Designing a nanobody against a SecDF P1 head domain

The target, a SecDF P1 head subdomain domain-containing protein from Hyphomicrobiales: MRLHFALAIGAWIGAATASVFADPLSLSVTKAQATIDPGTGLPVLNLELTPDSRTAFGVWTSDLVGKQITVSIDGIPVISPVVREPIRAGKLQISGDSSMKQLQDWAQRITEGQSKIAVDLKTD

The starting nanobody: DVQLVESGGGLVQPGGSLRLSCAASESIARTYLLAWYRQGPGEQRELVAVINRRGIPGYADSVKGRFTISRDNAKNMVYLLMSNLRPEDTAVYYCNRWPGTPWGQGTQVTVSS

Structure prediction before any mutation:
Amino acid sequence: MRLHFALAIGAWIGAATASVFADPLSLSVTKAQATIDPGTGLPVLNLELTPDSRTAFGVWTSDLVGKQITVSIDGIPVISPVVREPIRAGKLQISGDSSMKQLQDWAQRITEGQSKIAVDLKTD
Amino acid sequence: DVQLVESGGGLVQPGGSLRLSCAASESIARTYLLAWYRQGPGEQRELVAVINRRGIPGYADSVKGRFTISRDNAKNMVYLLMSNLRPEDTAVYYCNRWPGTPWGQGTQVTVSS
Repeated sequence: MRLHFALAIGAWIGAATASVFADPLSLSVTKAQATIDPGTGLPVLNLELTPDSRTAFGVWTSDLVGKQITVSIDGIPVISPVVREPIRAGKLQISGDSSMKQLQDWAQRITEGQSKIAVDLKTD
Repeated sequence: DVQLVESGGGLVQPGGSLRLSCAASESIARTYLLAWYRQGPGEQRELVAVINRRGIPGYADSVKGRFTISRDNAKNMVYLLMSNLRPEDTAVYYCNRWPGTPWGQGTQVTVSS
């Protein structure tokens, strides 16, 4: 049995001009690992950025001290920390309410290039 | 549909200087990061320099101290001043914004005696 679906329009709608929206900063990751933080006993996801993303993130955060940012995985916000100082080491830790299994799934998908990390300013 | 156009490349001797220009057809004032990348023969494209909205720059270690990125929001221009050029700086240079948009044609820089 063959089903025929006509996609009549979707791809033909030009992207709306999004010039009024700030673009999120995409971060590339060389290593992602879910661990238990020995100080808190809670699961955390540790990310090590590529050299390019380390440089870009350091420059981006240097303008944002005191501001709240949102870290997203595949467009889904997962934490919203306040930047206390420029983040130049190229390391990012995601902590919160996520289970060890969720963090392990993300670590695998990020390492395999299937999930994308992005940061942006938090909107009210 | 990227409207970033690179120019200013050419042939230069080692130790020489070039200034690359990147003309934007849209305002860059609200763009958080602008960047220069390069790709040498048989190599992957690599970041050379970034600059944020406040004009704070960052550089790859290989060019630090020799290259200067700048932006002119009023003219919608990004620049890369390259000094003390070396043969390993030979590449096609690209301007882009972060997150990336489709790459343009780039501008060839060749450093050879």

The site on the target combines a helical stretch, including Asp52, Thr55, Ala56, Val59 and Trp60, with loop residues Phe21 to Leu25, Asp63 and Leu64. Numbering runs sequentially along each chain, without an antibody scheme. Every structure and every change in binding here comes from computation, not measurement. Each variant is compared with the template, the best design so far.

1. The predicted outcome for Leu33→Gln and Pro99→Gln, against the starting design, is a large gain. In CDR1, residue 33 trades contact with target Val59 for hydrogen bonds to the backbone of Ala56 and Trp60. In CDR3, residue 99 leaves target Asp23 and Pro24 to bond with Ser26. Binder Tyr32 also gains hydrogen bonds to target Asp23 and Trp60. The credit cannot be divided here, and both replacements enter the template.

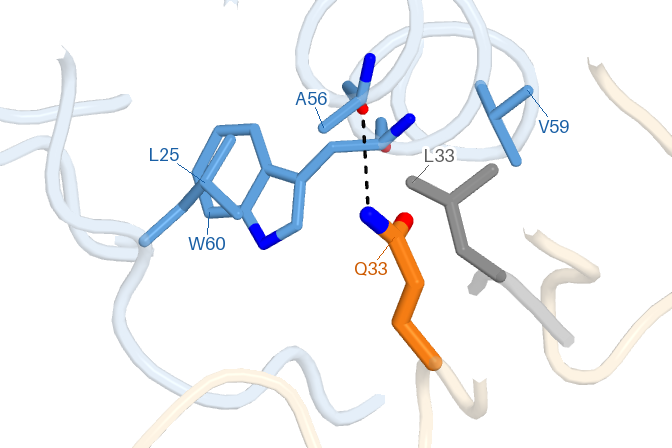
Leu33→Gln beside target Ala56, Val59 and Trp60, with the old side chain gray, the new one orange and target residues blue. Each close-up shows one of several predicted models, with close polar atoms joined by dashes; the text follows the consensus of the predictions, so the two can differ.

2. In the Gln33→Leu, Gln99→Asn variant, the modelled interaction is roughly preserved. Leu33 lies against target Leu25, Ala56 and Trp60, and Asn99 reaches the backbone of Ser26, while binder Tyr32 loses both hydrogen bonds. Nonpolar packing may make up for the lost polar contacts. We keep the template.

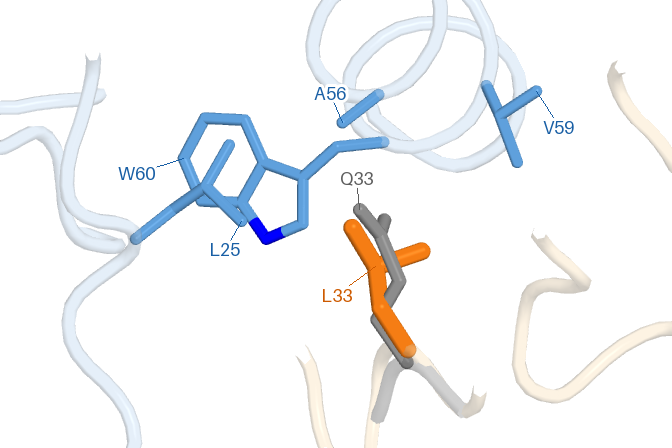
Gln33→Leu near target Leu25, Ala56 and Trp60, with the old binder laid onto the new pose.

3. Following Tyr32→Leu, Asn52→Ser and Arg53→Leu, the complex is predicted to be less stable. Tyr32 spans five target residues, whereas leucine keeps only Ala22. In CDR2, Ser52 bonds to target Asp63 instead of the Val59 backbone, and Leu53 cannot keep arginine's salt bridge to Asp63. Any of these could contribute.

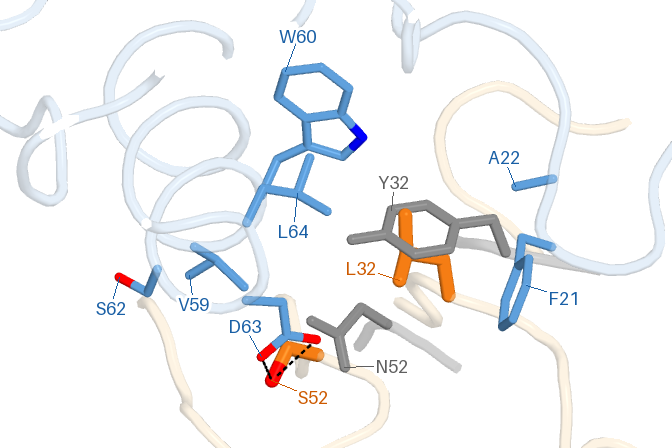
Tyr32→Leu and Asn52→Ser among target Phe21, Ala22, Val59, Trp60 and Asp63.

4. Under Arg30→Lys and Tyr32→Pro, interaction with the target is expected to be disfavoured. Either basic residue at 30 merely brushes target Phe21. Proline, with no aromatic ring, hydroxyl or backbone NH, gives up nearly all of Tyr32's contacts and is the likelier cause. Binder Arg53 also loses its salt bridge.

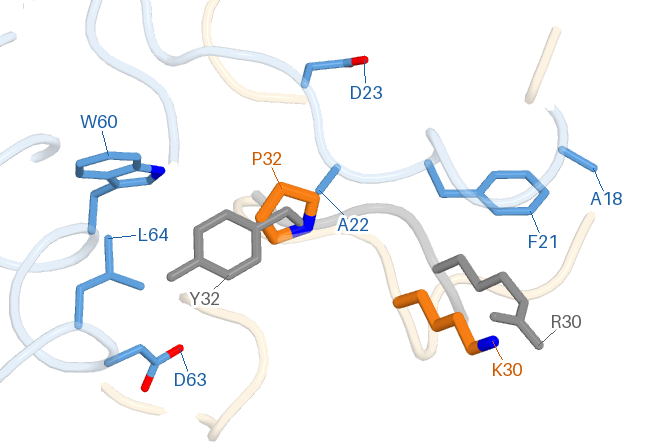
Tyr32→Pro and Arg30→Lys near target Phe21, Asp23 and Trp60.

5. Given Thr31→Leu, Arg53→Thr and Tyr59→Leu, predicted binding drops. Leu31 gains contact with target Phe21, and residue 59 stays at the fringe, near target Thr55. The short, neutral Thr53 loses both target Val20 and the salt bridge to Asp63, which plausibly outweighs the new packing.

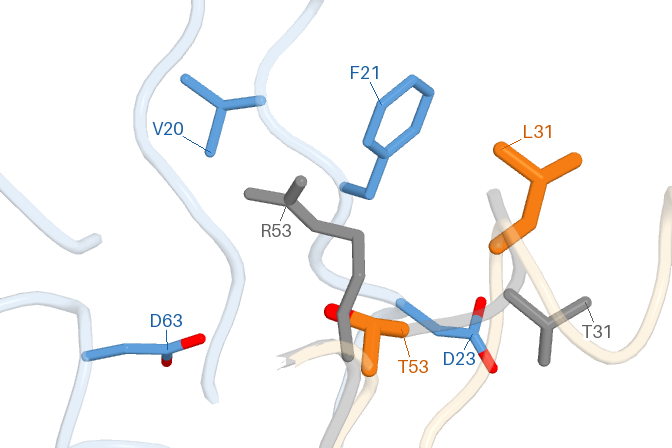
Arg53→Thr and Thr31→Leu near target Val20, Phe21 and Asp63.

6. The computed call for Asn52→Arg is a large loss. Asparagine fits against target Val59 and hydrogen-bonds to its backbone. With arginine, no reliable pose emerges, suggesting too little room for a long side chain, even with the acidic target Asp63 nearby.

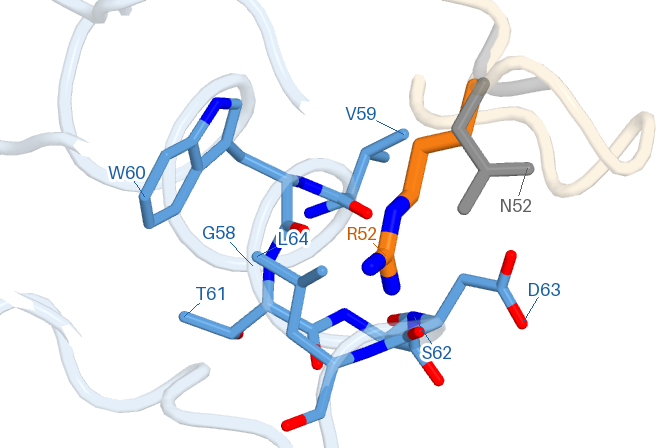
Asn52→Arg laid onto the earlier pose, beside target Val59, Trp60 and Asp63.

7. For Gln33→Leu, Tyr59→Phe and Trp98→Phe, the predicted outcome is a gain. Leu33 keeps contact with target Trp60 without glutamine's hydrogen bonds, and Phe59 remains peripheral. Phe98 retains target Leu25 and Ala56 but drops tryptophan's bond to Ser26. The contacts show no obvious source for the gain. All three replacements join the template.

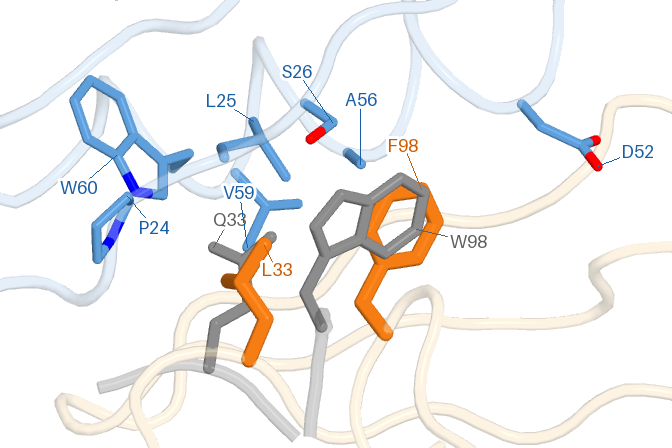
Trp98→Phe and Gln33→Leu near target Leu25, Ala56 and Trp60.

8. In the Ile51→Phe, Phe98→Ser variant, the modelled interaction is weakened. Residue 51 only grazes target Val59 in either form. Serine abandons the nonpolar patch of target Leu25 and Ala56, and binder Tyr32 loses its bond to Asp23. Uncovering that patch is the likely cost, though Phe51 may also disturb the fold.

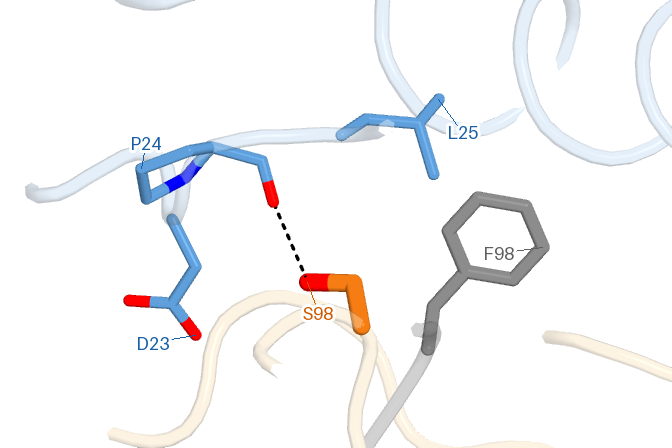
Phe98→Ser near target Asp23, Pro24 and Leu25, with the old binder laid onto the new pose.

9. Following Arg30→Lys and Phe59→Ala, the complex is predicted to be about equally stable. Lysine settles against target Phe21, and alanine, like the ring it replaces, hardly reaches Thr55. Lysine's tolerance here supports blaming proline in variant 4. The template stands.

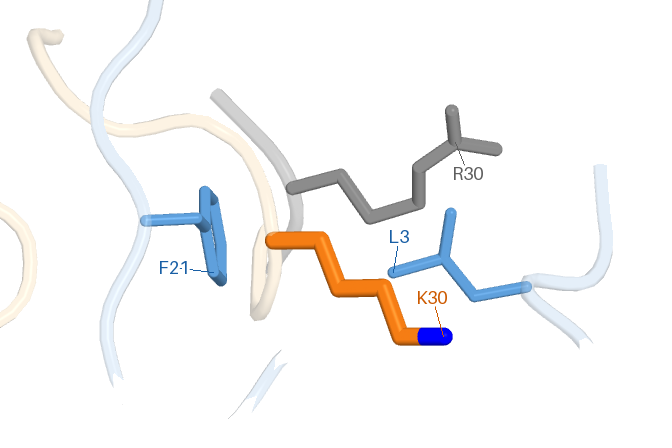
Arg30→Lys near target Leu3 and Phe21.

10. Under Phe59→Pro, the interaction is expected to be essentially unaffected. Proline is just as marginal to target Thr55, and binder Val50 and Gln99 each shed a contact at no evident cost. Position 59 seems to contribute little, and we keep phenylalanine.

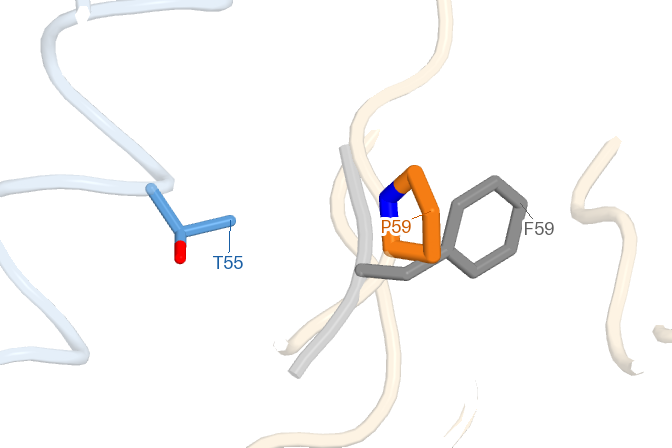
Phe59→Pro beside target Thr55.

11. Given Arg30→Tyr, Tyr32→Val and Gln99→Lys, predicted binding stays about level. Tyr30 only skims target Val20, and Val32 forfeits tyrosine's packing and hydrogen bonds. However, Lys99 bonds to target Ser28, binder Leu33 adds Leu25 and Ala56, and binder Phe98 adds Asp52. These may compensate, so Tyr32 is not indispensable. The template is unchanged.

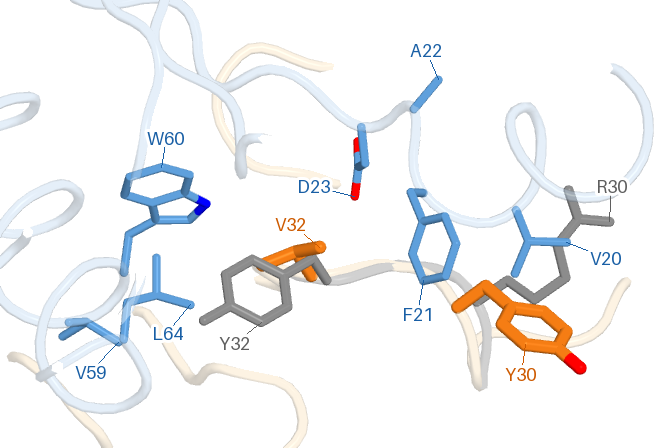
Tyr32→Val and Arg30→Tyr near target Val20, Phe21, Asp23 and Trp60.

12. The computed call for Tyr32→Phe and Leu33→Arg is a large loss. Phe32 loses both hydrogen bonds and no longer reaches target Trp60. Arg33 also leaves Trp60, pairing with Asp23 and contacting Pro24 and Leu25, while binder Asn52 loses its bond to target Val59. A new salt bridge apparently cannot repay this loosened hold on the helix.

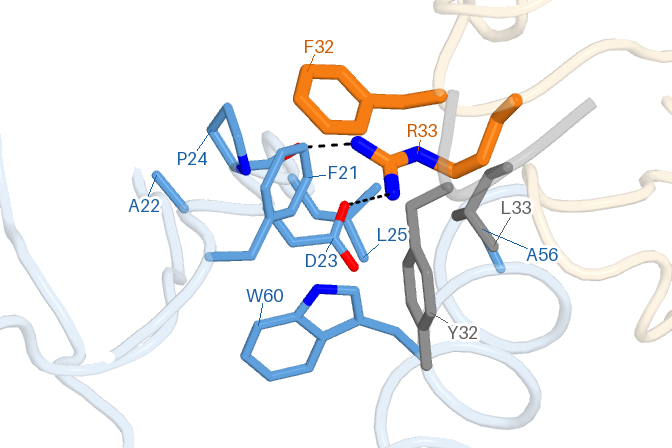
Tyr32→Phe and Leu33→Arg near target Asp23, Pro24, Leu25 and Trp60.

13. For Asn52→Phe and Phe98→Thr, the predicted outcome is a large loss. There is no trustworthy pose to inspect. One replacement puts bulk where asparagine bonds to target Val59, and the other removes the ring covering Leu25 and Ala56. Earlier variants make both suspect.

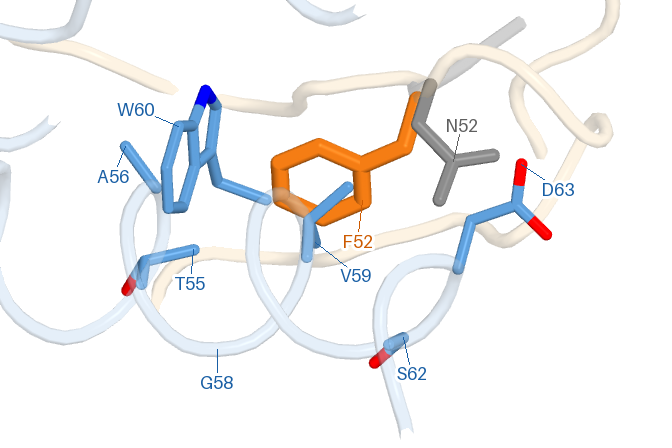
Asn52→Phe laid onto the earlier pose, near target Val59, Trp60 and Asp63.

14. In the Phe98→Met variant, the modelled interaction is strengthened. Methionine keeps target Ala56 but lets go of Leu25, and binder Gln99 moves from Ser26 to Asp23. A flexible nonpolar chain may fit better than a rigid ring, although the contacts alone do not explain the gain. Met98 enters the template.

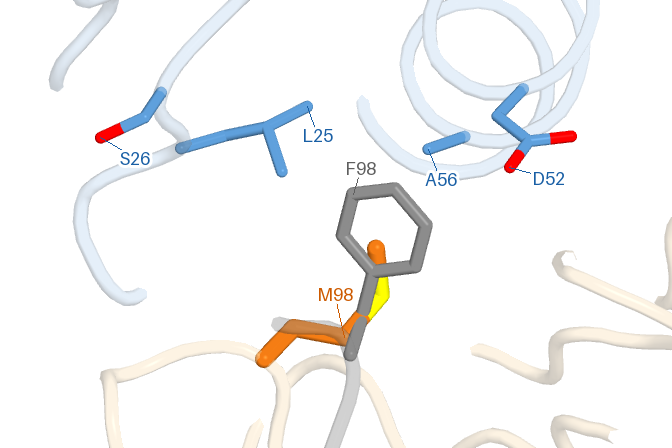
Phe98→Met near target Leu25, Ser26 and Ala56.

15. Following Arg30→Ser and Asn52→Leu, the complex is predicted to be less stable. Serine loses arginine's contact with target Phe21. Leucine still touches target Val59 but has no side-chain group to bond to its backbone, and binder Val50 slips off Thr55. Either replacement could be responsible.

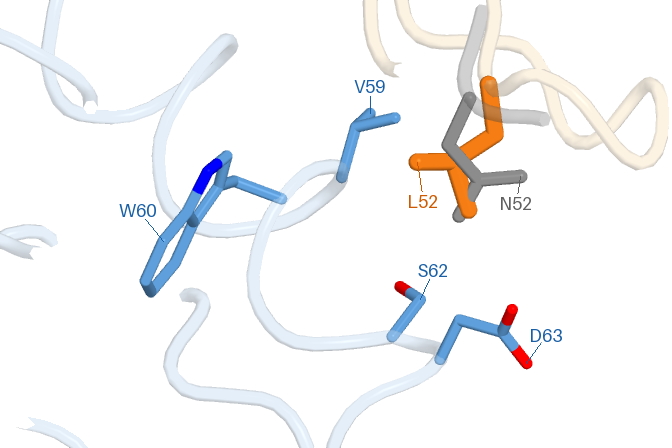
Asn52→Leu beside target Val59, Trp60, Ser62 and Asp63.

16. Under Asn52→Leu alone, the interaction is expected to be strongly disfavoured. Leucine contacts target Val59 and Asp63, again without the hydrogen bond. Binder Val50 and Ile56 lose contacts, and binder Asp61 loses its salt bridge to target Arg54. Since leucine is close to asparagine in size, polarity seems to matter too. Why the loss is milder alongside Ser30 is unclear.

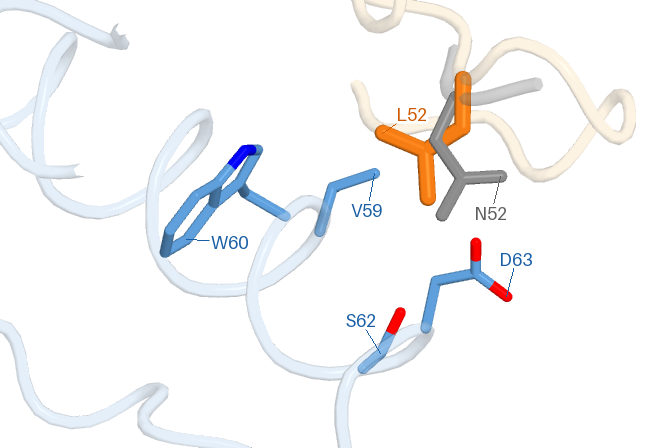
Asn52→Leu on its own, near target Val59, Ser62 and Asp63.

17. Given Gly58→Tyr, predicted binding drops sharply. This CDR2 glycine makes only glancing contact with target Thr55 and Val59, yet tyrosine leaves no dependable pose. Glycine may provide clearance for the helix, or a backbone shape that CDR2 needs.

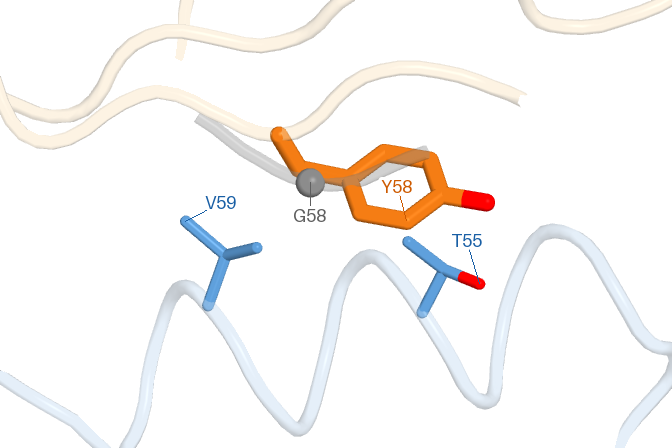
Gly58→Tyr beside target Thr55 and Val59.

18. The computed call for Met98→Trp and Gln99→Pro is a large loss. With the original CDR3 restored, the pose shifts. Residue 98 moves from target Ala56 to Leu25, residue 99 from Asp23 to Val20 and Ala22, and binder Tyr32 loses both hydrogen bonds. Those bonds coexist with Trp98 in variant 1, so the rigid proline is the likelier culprit.

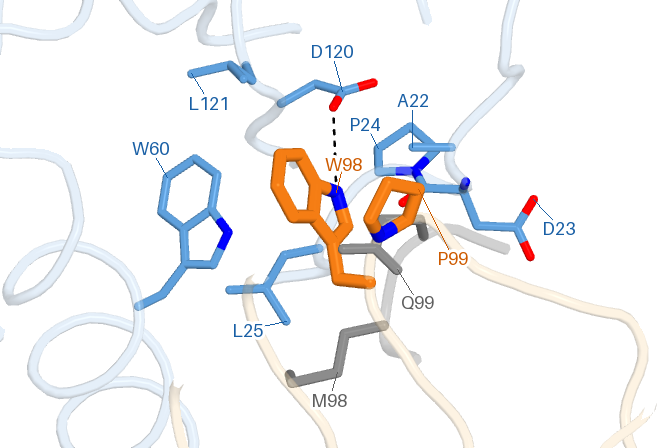
Met98→Trp and Gln99→Pro near target Ala22, Asp23 and Leu25, with the old binder laid onto the new pose.

The best design overall is variant 14: DVQLVESGGGLVQPGGSLRLSCAASESIARTYLLAWYRQGPGEQRELVAVINRRGIPGFADSVKGRFTISRDNAKNMVYLLMSNLRPEDTAVYYCNRMQGTPWGQGTQVTVSS

It differs from the start by Tyr59→Phe, Trp98→Met and Pro99→Gln, and is predicted to bind far better, with a confidently modelled interface.

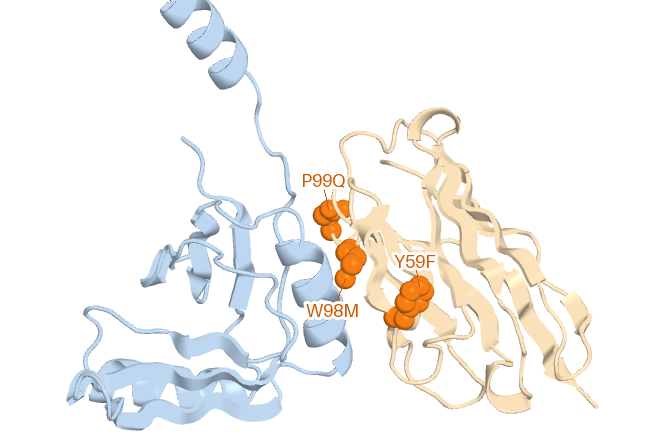
The final complex, with the target pale blue, the binder pale orange and side chains that differ from the start as orange spheres.

What does this target want? The predictions favour a binder that holds both the helix and the loop around Asp23. In CDR2, they favour the compact, polar Asn52 bonding to the backbone of target Val59, with glycine at 58. In CDR1, Tyr32 links target Asp23 and Trp60, though valine passes when other contacts compensate, and position 33 accepts leucine or glutamine against Trp60. In CDR3, they favour a sizeable nonpolar residue at 98 over target Ala56, with methionine ahead of phenylalanine, and a flexible polar residue such as glutamine at 99.

The final model also has binder Leu47 and Val50 against the helix, and salt bridges from binder Arg54 to target Asp63 and from binder Asp61 to target Arg54, though none of these binder residues is varied. Binder position 59 is permissive, and 30 tolerates some change.

The predictions argue against arginine or leucine at 52 and tyrosine at 58. Less firmly, because these replacements come in combinations, they warn against phenylalanine at 52, proline at 32 or 99, arginine at 33, small polar residues at 98 and giving up Arg53.